# Binding a colicin D immunity domain

A loop tyrosine stands out on this target, a colicin D immunity protein domain-containing protein from Tardiphaga. Both the first helix and the tail of a 63-residue minibinder meet it.

Target sequence: MSDVSREYRDIIEDYLSEKMAIGDLVDVYLRKFKSDYRKIPAEEFYVLDEIFACLDCLTTDVDLIAEKPDFYLNESQLKDHLVKALARLS

Starting binder: SPRSEALRRLLTRLLLAYRWRVVNAEEDGEADPEAFAREAEALRAFAREIGGEDVWDEFFRWQ

Predicted complex (target, then binder):
């Protein structure tokens, strides 16, 4: 895993260990990825870009989603997806 | 509108992938500036067609 991807993994792991709320994950990850001009191996970029797309779809609805009964199932599915994505980076 | 937002999100990802390809090619010594210029113009044309030229402009302002 490249040093660049390790930085994104560390952000995601902070979220998964509950050191960061979902809204903070979205804000930090999207901002970092949009401003990142570093070389990234193709296989790693593909994974990071899929995570970006997933989180980008949440930007307008995070608070509303968090208050709905289905939110816990959706956030659980997000966490499962993130765990699988981290495995693909390693 | 939901469709317009979806197209703007797609444009953002296309621009990010374009930048990533340029950076990797330049660092590998394999950049083709004329091909990259044609790709940037194609992305601008797409941005203009979907009413998202502001997304294209914001992206290239930070270059």
């Amino acid at each position: 895993m490249s040093d660049v991807s390790r930085e994104y993994r560390d952000i995601i792991e902070d979220y998964l260990s509950e050191k960061m709320a979902i809204g903070d994950l979205v804000d930090v990850y999207l901002r970092k990825f949009k401003s990142d001009y570093r070389k990234i191996p193709a296989e790693e970029f593909y994974v990071l870009d899929e995570i970006f797309a997933c989180l980008d779809c949440l930007t307008t609805d995070v608070d509303l989603i968090a208050e709905k009964p289905d939110f816990y199932l959706n956030e659980s599915q997000l966490k499962d997806h993130l765990v699988k994505a981290l495995a693909r980076l390693s | 509108s939901p469709r317009s937002e979806a197209l703007r999100r797609l444009l953002t990802r296309l621009l990010l992938a374009y930048r990533w390809r340029v950076v990797n090619a330049e660092e590998d010594g394999e950049a083709d500036p004329e091909a990259f210029a044609r790709e940037a113009e194609a992305l601008r044309a797409f941005a203009r067609e979907i009413g998202g030229e502001d997304v294209w402009d914001e992206f290239f302002r930070w270059q």

All structures and binding outcomes here are computed rather than measured. Each design is compared with the baseline, the best binder so far, and its edits carry forward only if it becomes the new baseline.

## The first helix and the tail

Should we worry that T12M/R13K/Q63M might wreck binding?

Prediction: Yes, binding worsens greatly. Met12 loses threonine's contact with target Phe52. Lys13 also leaves that ring, though it keeps the salt bridge to target Asp49, and Met63 loses a hydrogen bond to target Tyr37. Uncovering Phe52 may matter, but no edit is isolated.

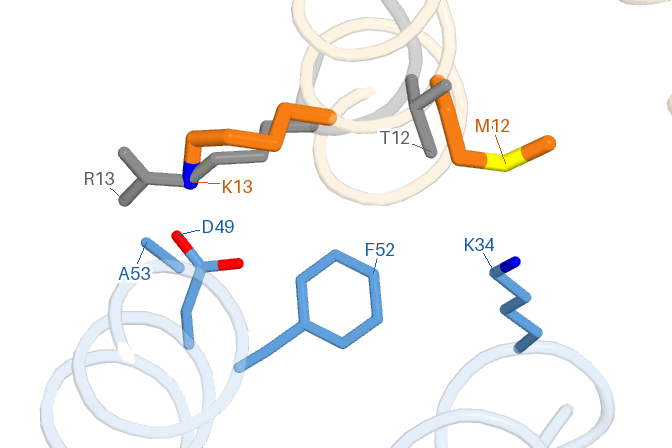
R13K and T12M (old side chains gray, new orange) beside target Lys34, Asp49, Phe52 and Ala53 (blue). In every panel, a dashed line is a polar contact in that particular model; the text goes by what most predictions agree on, which may be fewer bonds.

Would W20Y/E27D/W62F be a gain or a loss for binding?

Prediction: A loss. Tyr20 adds a hydrogen bond to target Ala42's backbone, and Asp27 pairs with target Lys39. However, binder positions 19, 24 and 62 lose hydrogen bonds to the target's loop, perhaps outweighing those additions.

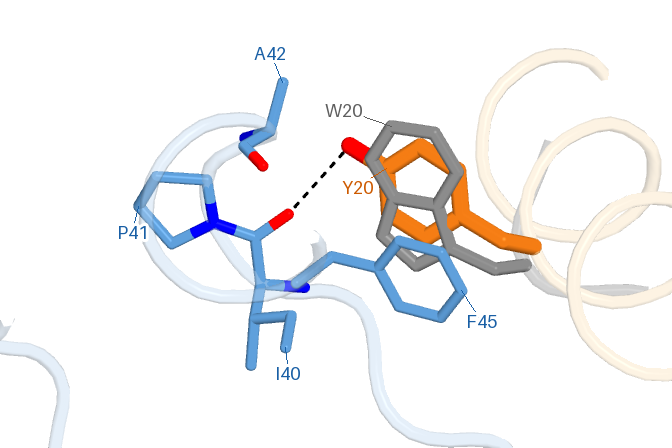
W20Y beside target Ile40, Ala42 and Phe45.

Will the target be bound less tightly after R13K alone?

Prediction: Yes, less tightly. In this design, lysine touches target Ala53 but loses Asp49 and Phe52. Arginine's longer reach and flat, charged tip probably let it serve both the acid and the ring.

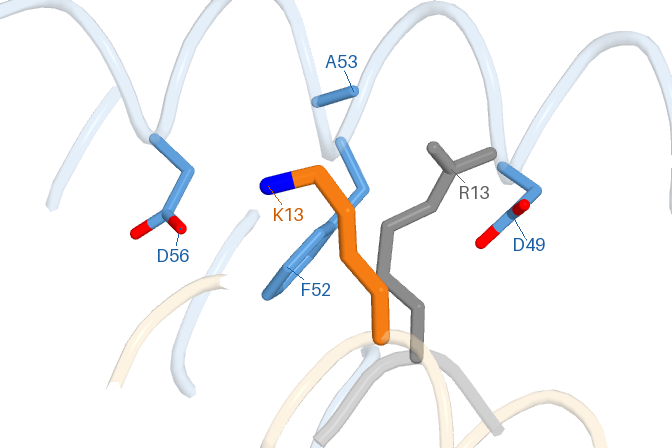
R13K beside target Asp49, Phe52 and Ala53.

## The two ends of the site

Does E27V weaken the interaction?

Prediction: No, it tightens, and this design becomes the baseline. Valine lies against target Lys39 as glutamate did, while binder Arg9 gains a hydrogen bond to target Thr60. A compact nonpolar group may suit the lysine's hydrocarbon stem.

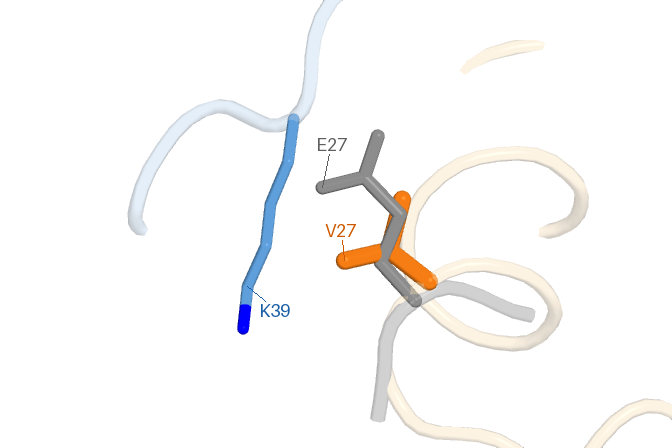
E27V beside target Lys39.

Does R9K reduce the binder's hold?

Prediction: No, the hold is about the same, and the baseline stays. Arg9 touches target Asp56 and Cys57 and hydrogen-bonds to Thr60. Lysine instead bonds to the target's Asp56 backbone and touches Phe71. Either flexible cation seems acceptable beside this acid.

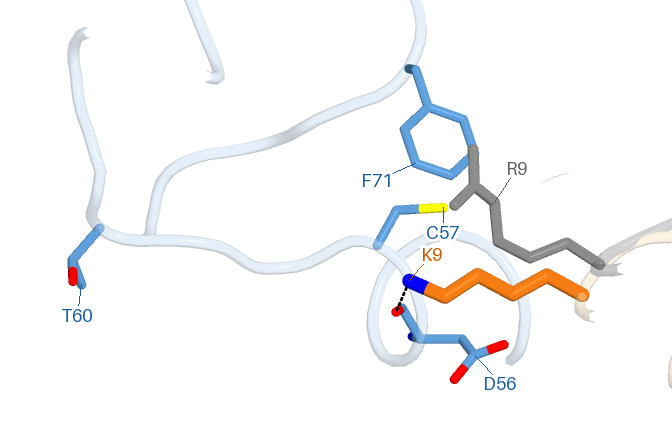
R9K beside target Asp56, Cys57, Thr60 and Phe71.

Is there reason to worry about D28N?

Prediction: Yes, binding should be far worse. Asp28 forms a salt bridge with target Lys39, whereas the asparagine design cannot be placed reliably. The two side chains are similar in size, so the lost negative charge is the likely cause.

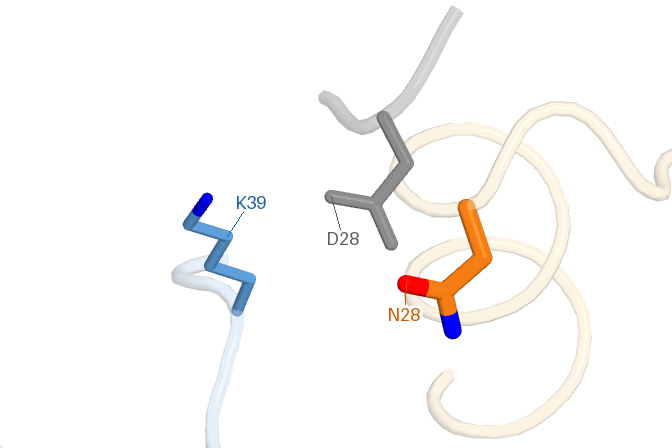
D28N beside target Lys39.

Would R9F be a gain or a loss?

Prediction: A loss. Phenylalanine still touches target Asp56 but gives up Cys57 and the Thr60 hydrogen bond. An uncharged ring with no donor is probably a poor match for this polar patch.

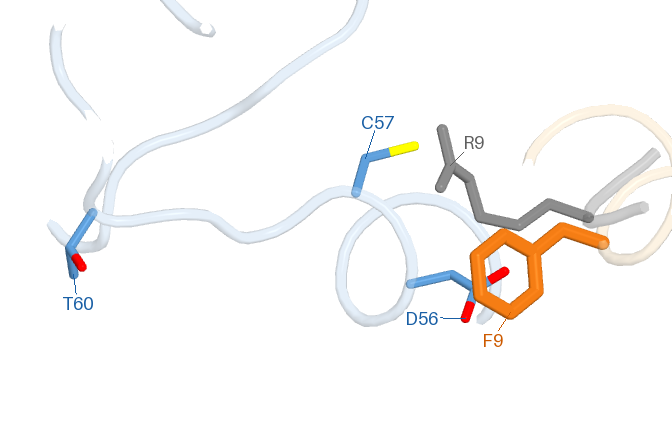
R9F beside target Asp56, Cys57 and Thr60.

## The central face and its flanks

Will the target be bound less tightly after R9K/L16Q/R19G?

Prediction: Yes, far less tightly, with no dependable pose. In the baseline, Leu16 nestles against target Phe33, Lys34 and Phe52, while Arg19 hydrogen-bonds to target Tyr37 and the backbone of Phe33, Lys34 and Asp36. Since R9K alone is tolerated, suspicion falls on the other two edits.

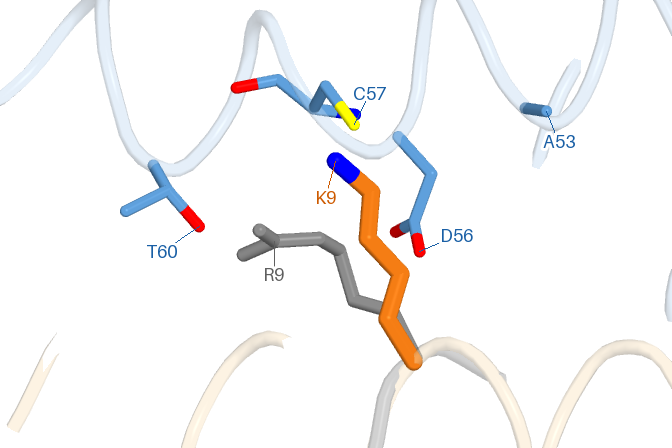
R9K, overlaid on the baseline pose, beside target Asp56, Cys57 and Thr60.

Does R9E/R19Y/V23R weaken the interaction?

Prediction: Yes, severely, and no convincing complex emerges. Glu9 may repel target Asp56, Tyr19 cannot reproduce arginine's array of hydrogen bonds, and Arg23 adds bulk and charge where valine meets target Tyr37 and Arg38. Any of these could contribute.

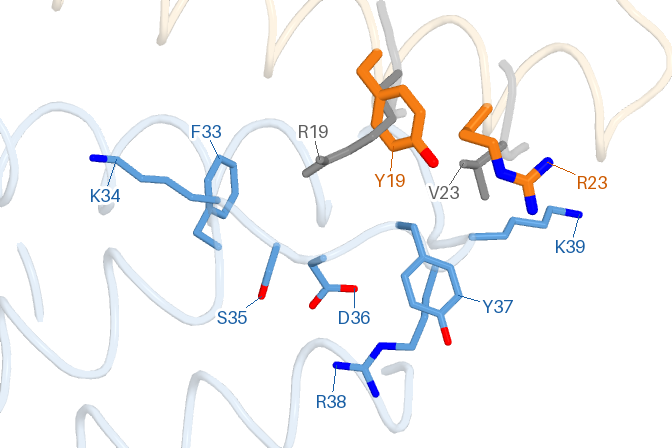
R19Y and V23R beside target Phe33 through Lys39.

Does N24H loosen the binder's hold?

Prediction: Yes, greatly. Histidine keeps asparagine's contact with target Lys39 and its bond to the Ile40 backbone, so local contacts do not explain the drop. Binder Leu16, Ala17 and Arg19 all lose contacts, suggesting that the larger ring shifts the helix.

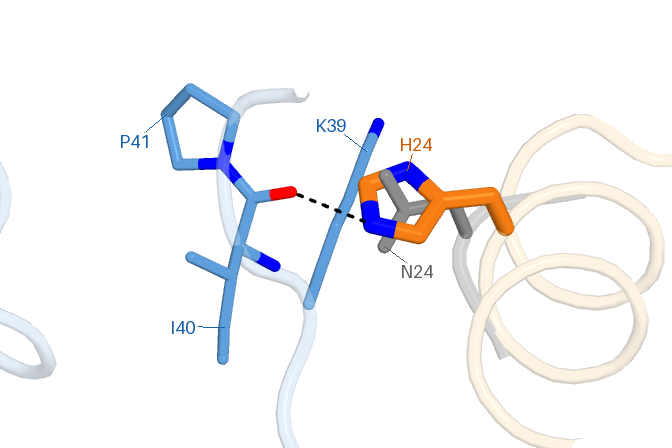
N24H beside target Lys39, Ile40 and Pro41.

Should we fear for binding with E5T/R13L/W20L?

Prediction: Yes, it worsens sharply, leaving the pose uncertain. Glu5 only grazes target Thr60, but the leucines can supply neither Arg13's salt bridge to target Asp49 nor Trp20's hydrogen bond to the target's Ile40 backbone. Those losses plausibly contribute.

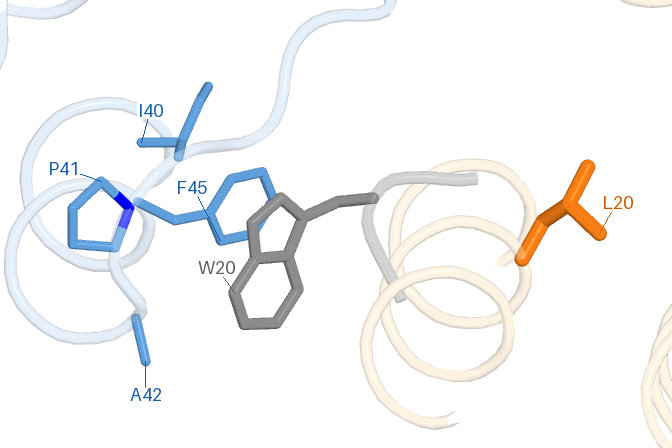
W20L, overlaid on the baseline pose, beside target Ile40, Ala42 and Phe45.

Is R9Y a gain or a loss?

Prediction: A large loss. Tyrosine touches target Ala53, Asp56, Cys57 and Phe71 but lacks arginine's bond to Thr60. Binder Leu16, Ala17 and Trp20 lose contacts too, so accommodating the ring may unseat the middle of the helix.

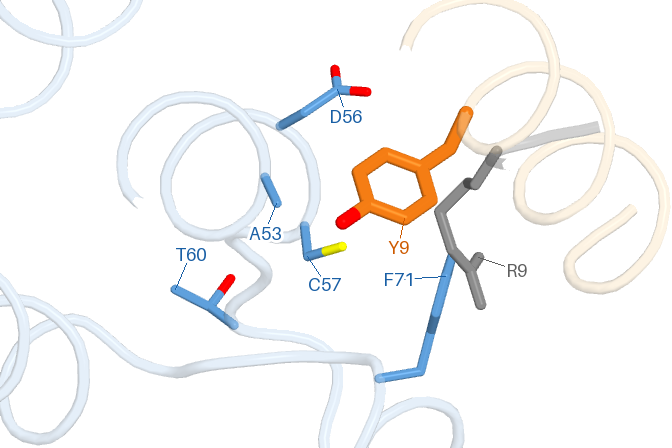
R9Y beside target Ala53, Asp56, Cys57, Thr60 and Phe71.

Will R13H/V23M/N24I leave the target less tightly bound?

Prediction: Yes, much less, and the design cannot be positioned with confidence. His13 is probably too short and weakly charged for target Asp49, Met23 may crowd the target's loop, and Ile24 has no side-chain donor for target Ile40. Their effects cannot be separated.

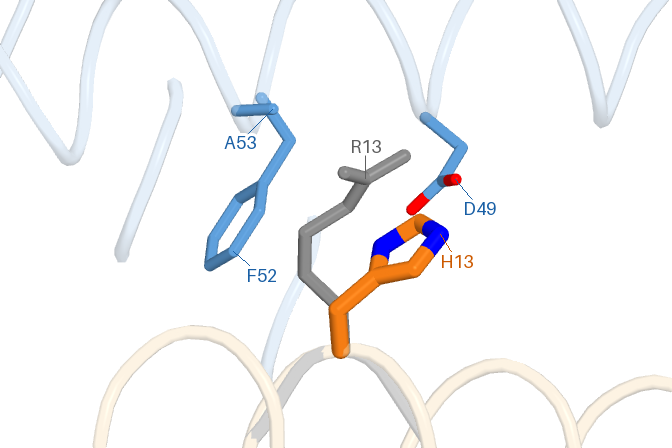
R13H, overlaid on the baseline pose, beside target Asp49, Phe52 and Ala53.

Does L16K/A17W/R19E weaken the interaction?

Prediction: Yes, drastically, with no trustworthy pose. Lys16 puts charge against the target's phenylalanines, Trp17 adds bulk where alanine meets target Phe45, and Glu19 cannot donate to the target's backbone carbonyls. Each is a plausible mismatch.

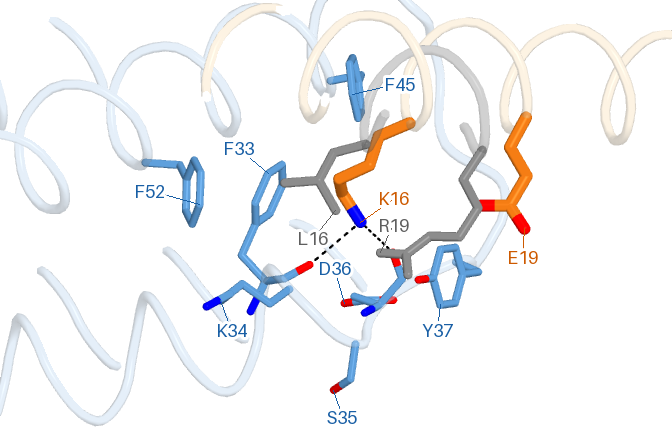
L16K and R19E beside target Phe33, Lys34, Asp36, Tyr37 and Phe52.

## Around the target's loop

Does W20Q reduce the binder's hold?

Prediction: No, the hold becomes firmer, making this design the baseline. Glutamine still touches target Ile40 and Phe45, leaves Ala42, and moves its hydrogen bond from the backbone of Ile40 to that of Arg38. A slimmer, flexible donor may fit this loop better.

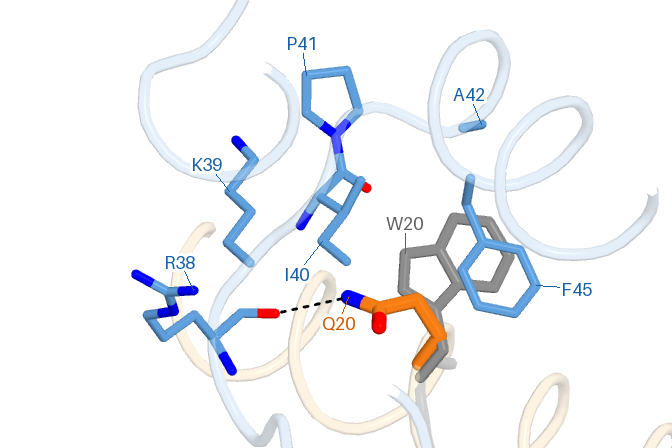
W20Q beside target Arg38, Ile40, Ala42 and Phe45.

Is S4R/A17E/Q20W cause for concern?

Prediction: Yes, binding worsens. Binder position 4 still makes no lasting contact, while Glu17 hydrogen-bonds to target Tyr46 and Trp20 touches it. Despite these additions, restoring tryptophan undoes a favorable edit, which probably explains part of the decline.

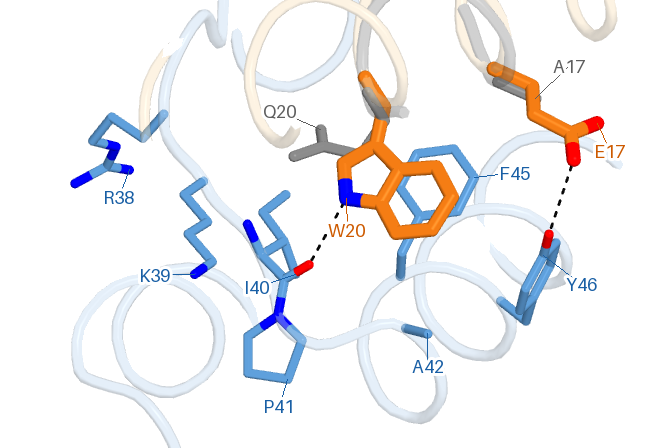
Q20W and A17E beside target Arg38, Ile40, Phe45 and Tyr46.

Would V27L be a gain or a loss?

Prediction: A loss. Both side chains rest against target Lys39, although binder Arg9 loses packing with target Thr60. Valine's shorter shape may fit better, but the contacts offer little explanation.

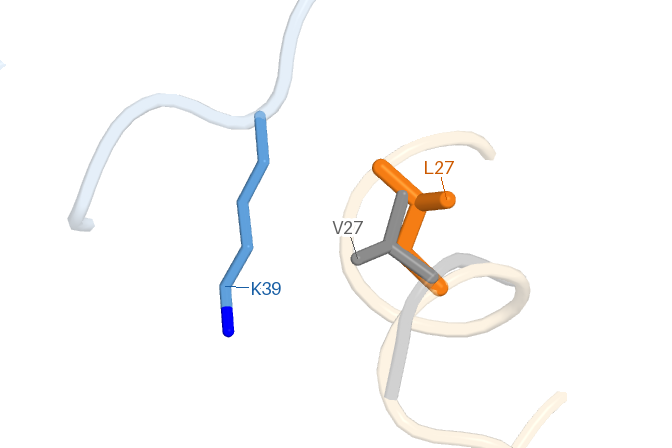
V27L beside target Lys39.

## The binder's tail

Will the target be bound less tightly after Q63I?

Prediction: No, about equally tightly, so the baseline stays. Either side chain only brushes target Tyr37, which may explain why polarity matters little here.

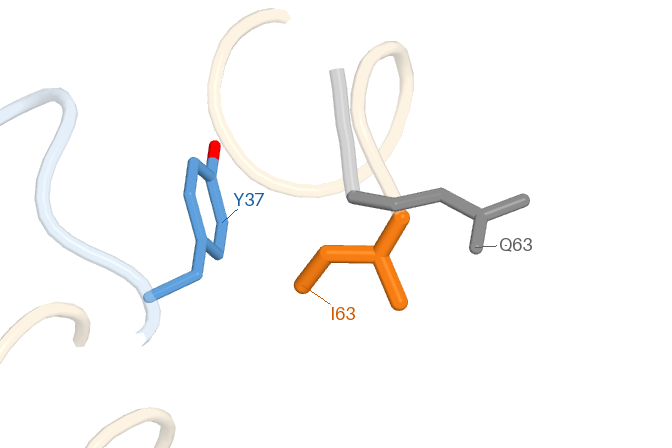
Q63I beside target Tyr37.

Does P2V/A45G/W62Q weaken the interaction?

Prediction: No, it tightens, and this design becomes the baseline. Binder positions 2 and 45 have no steady target contact, and position 62 skims target Tyr37 before and after. Binder Leu16 regains target Lys34, a contact lost with W20Q, while Arg9 loses packing with target Thr60. These shifts neither clearly explain the gain nor single out an edit.

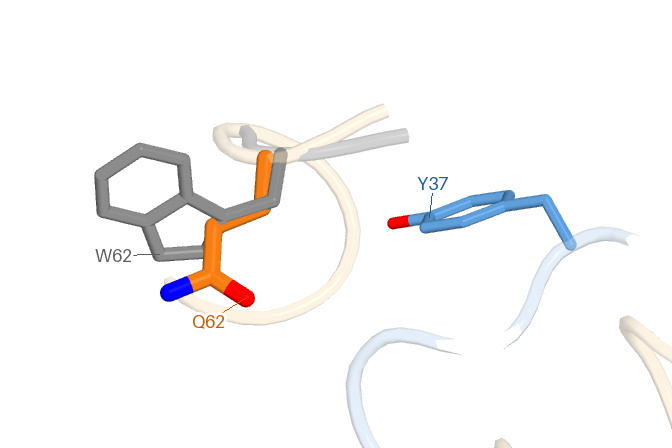
W62Q beside target Tyr37.

## The whole interface

The best design carries P2V/W20Q/E27V/A45G/W62Q and is predicted to bind far better than the starting binder.

Final sequence: SVRSEALRRLLTRLLLAYRQRVVNAEVDGEADPEAFAREAEALRGFAREIGGEDVWDEFFRQQ

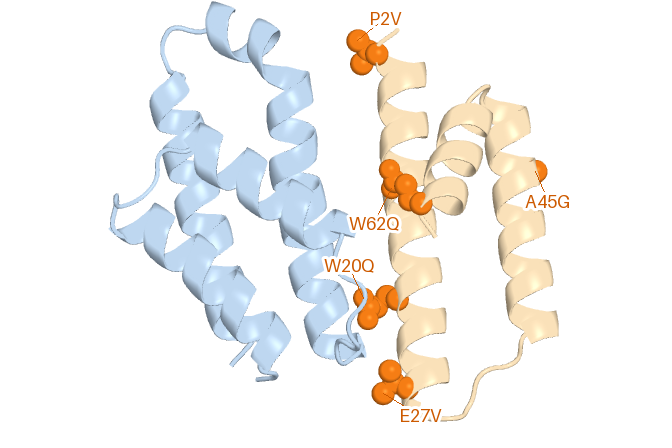
The final complex, with the target pale blue, the binder pale orange and changed side chains as orange spheres.

The predictions favor an interface carried by the binder's first helix, with charges matched at both ends: arginine or lysine at 9 near target Asp56, arginine at 13 for target Asp49 and Phe52, and aspartate at 28 for target Lys39. Between them, the best design keeps nonpolar Leu16 and small Ala17 against the target's phenylalanines, with the donor Arg19 and compact Val23 along its loop, though these four are edited only in combinations. Modest side chains are preferred beside that loop: glutamine at 20 and asparagine at 24 to bond with its backbone, and valine at 27.

The predictions argue against rings at binder positions 9 and 24, lysine at 13, leucine at 27 and neutralizing Asp28. Bulk that adds contacts in one place can cost others along the helix.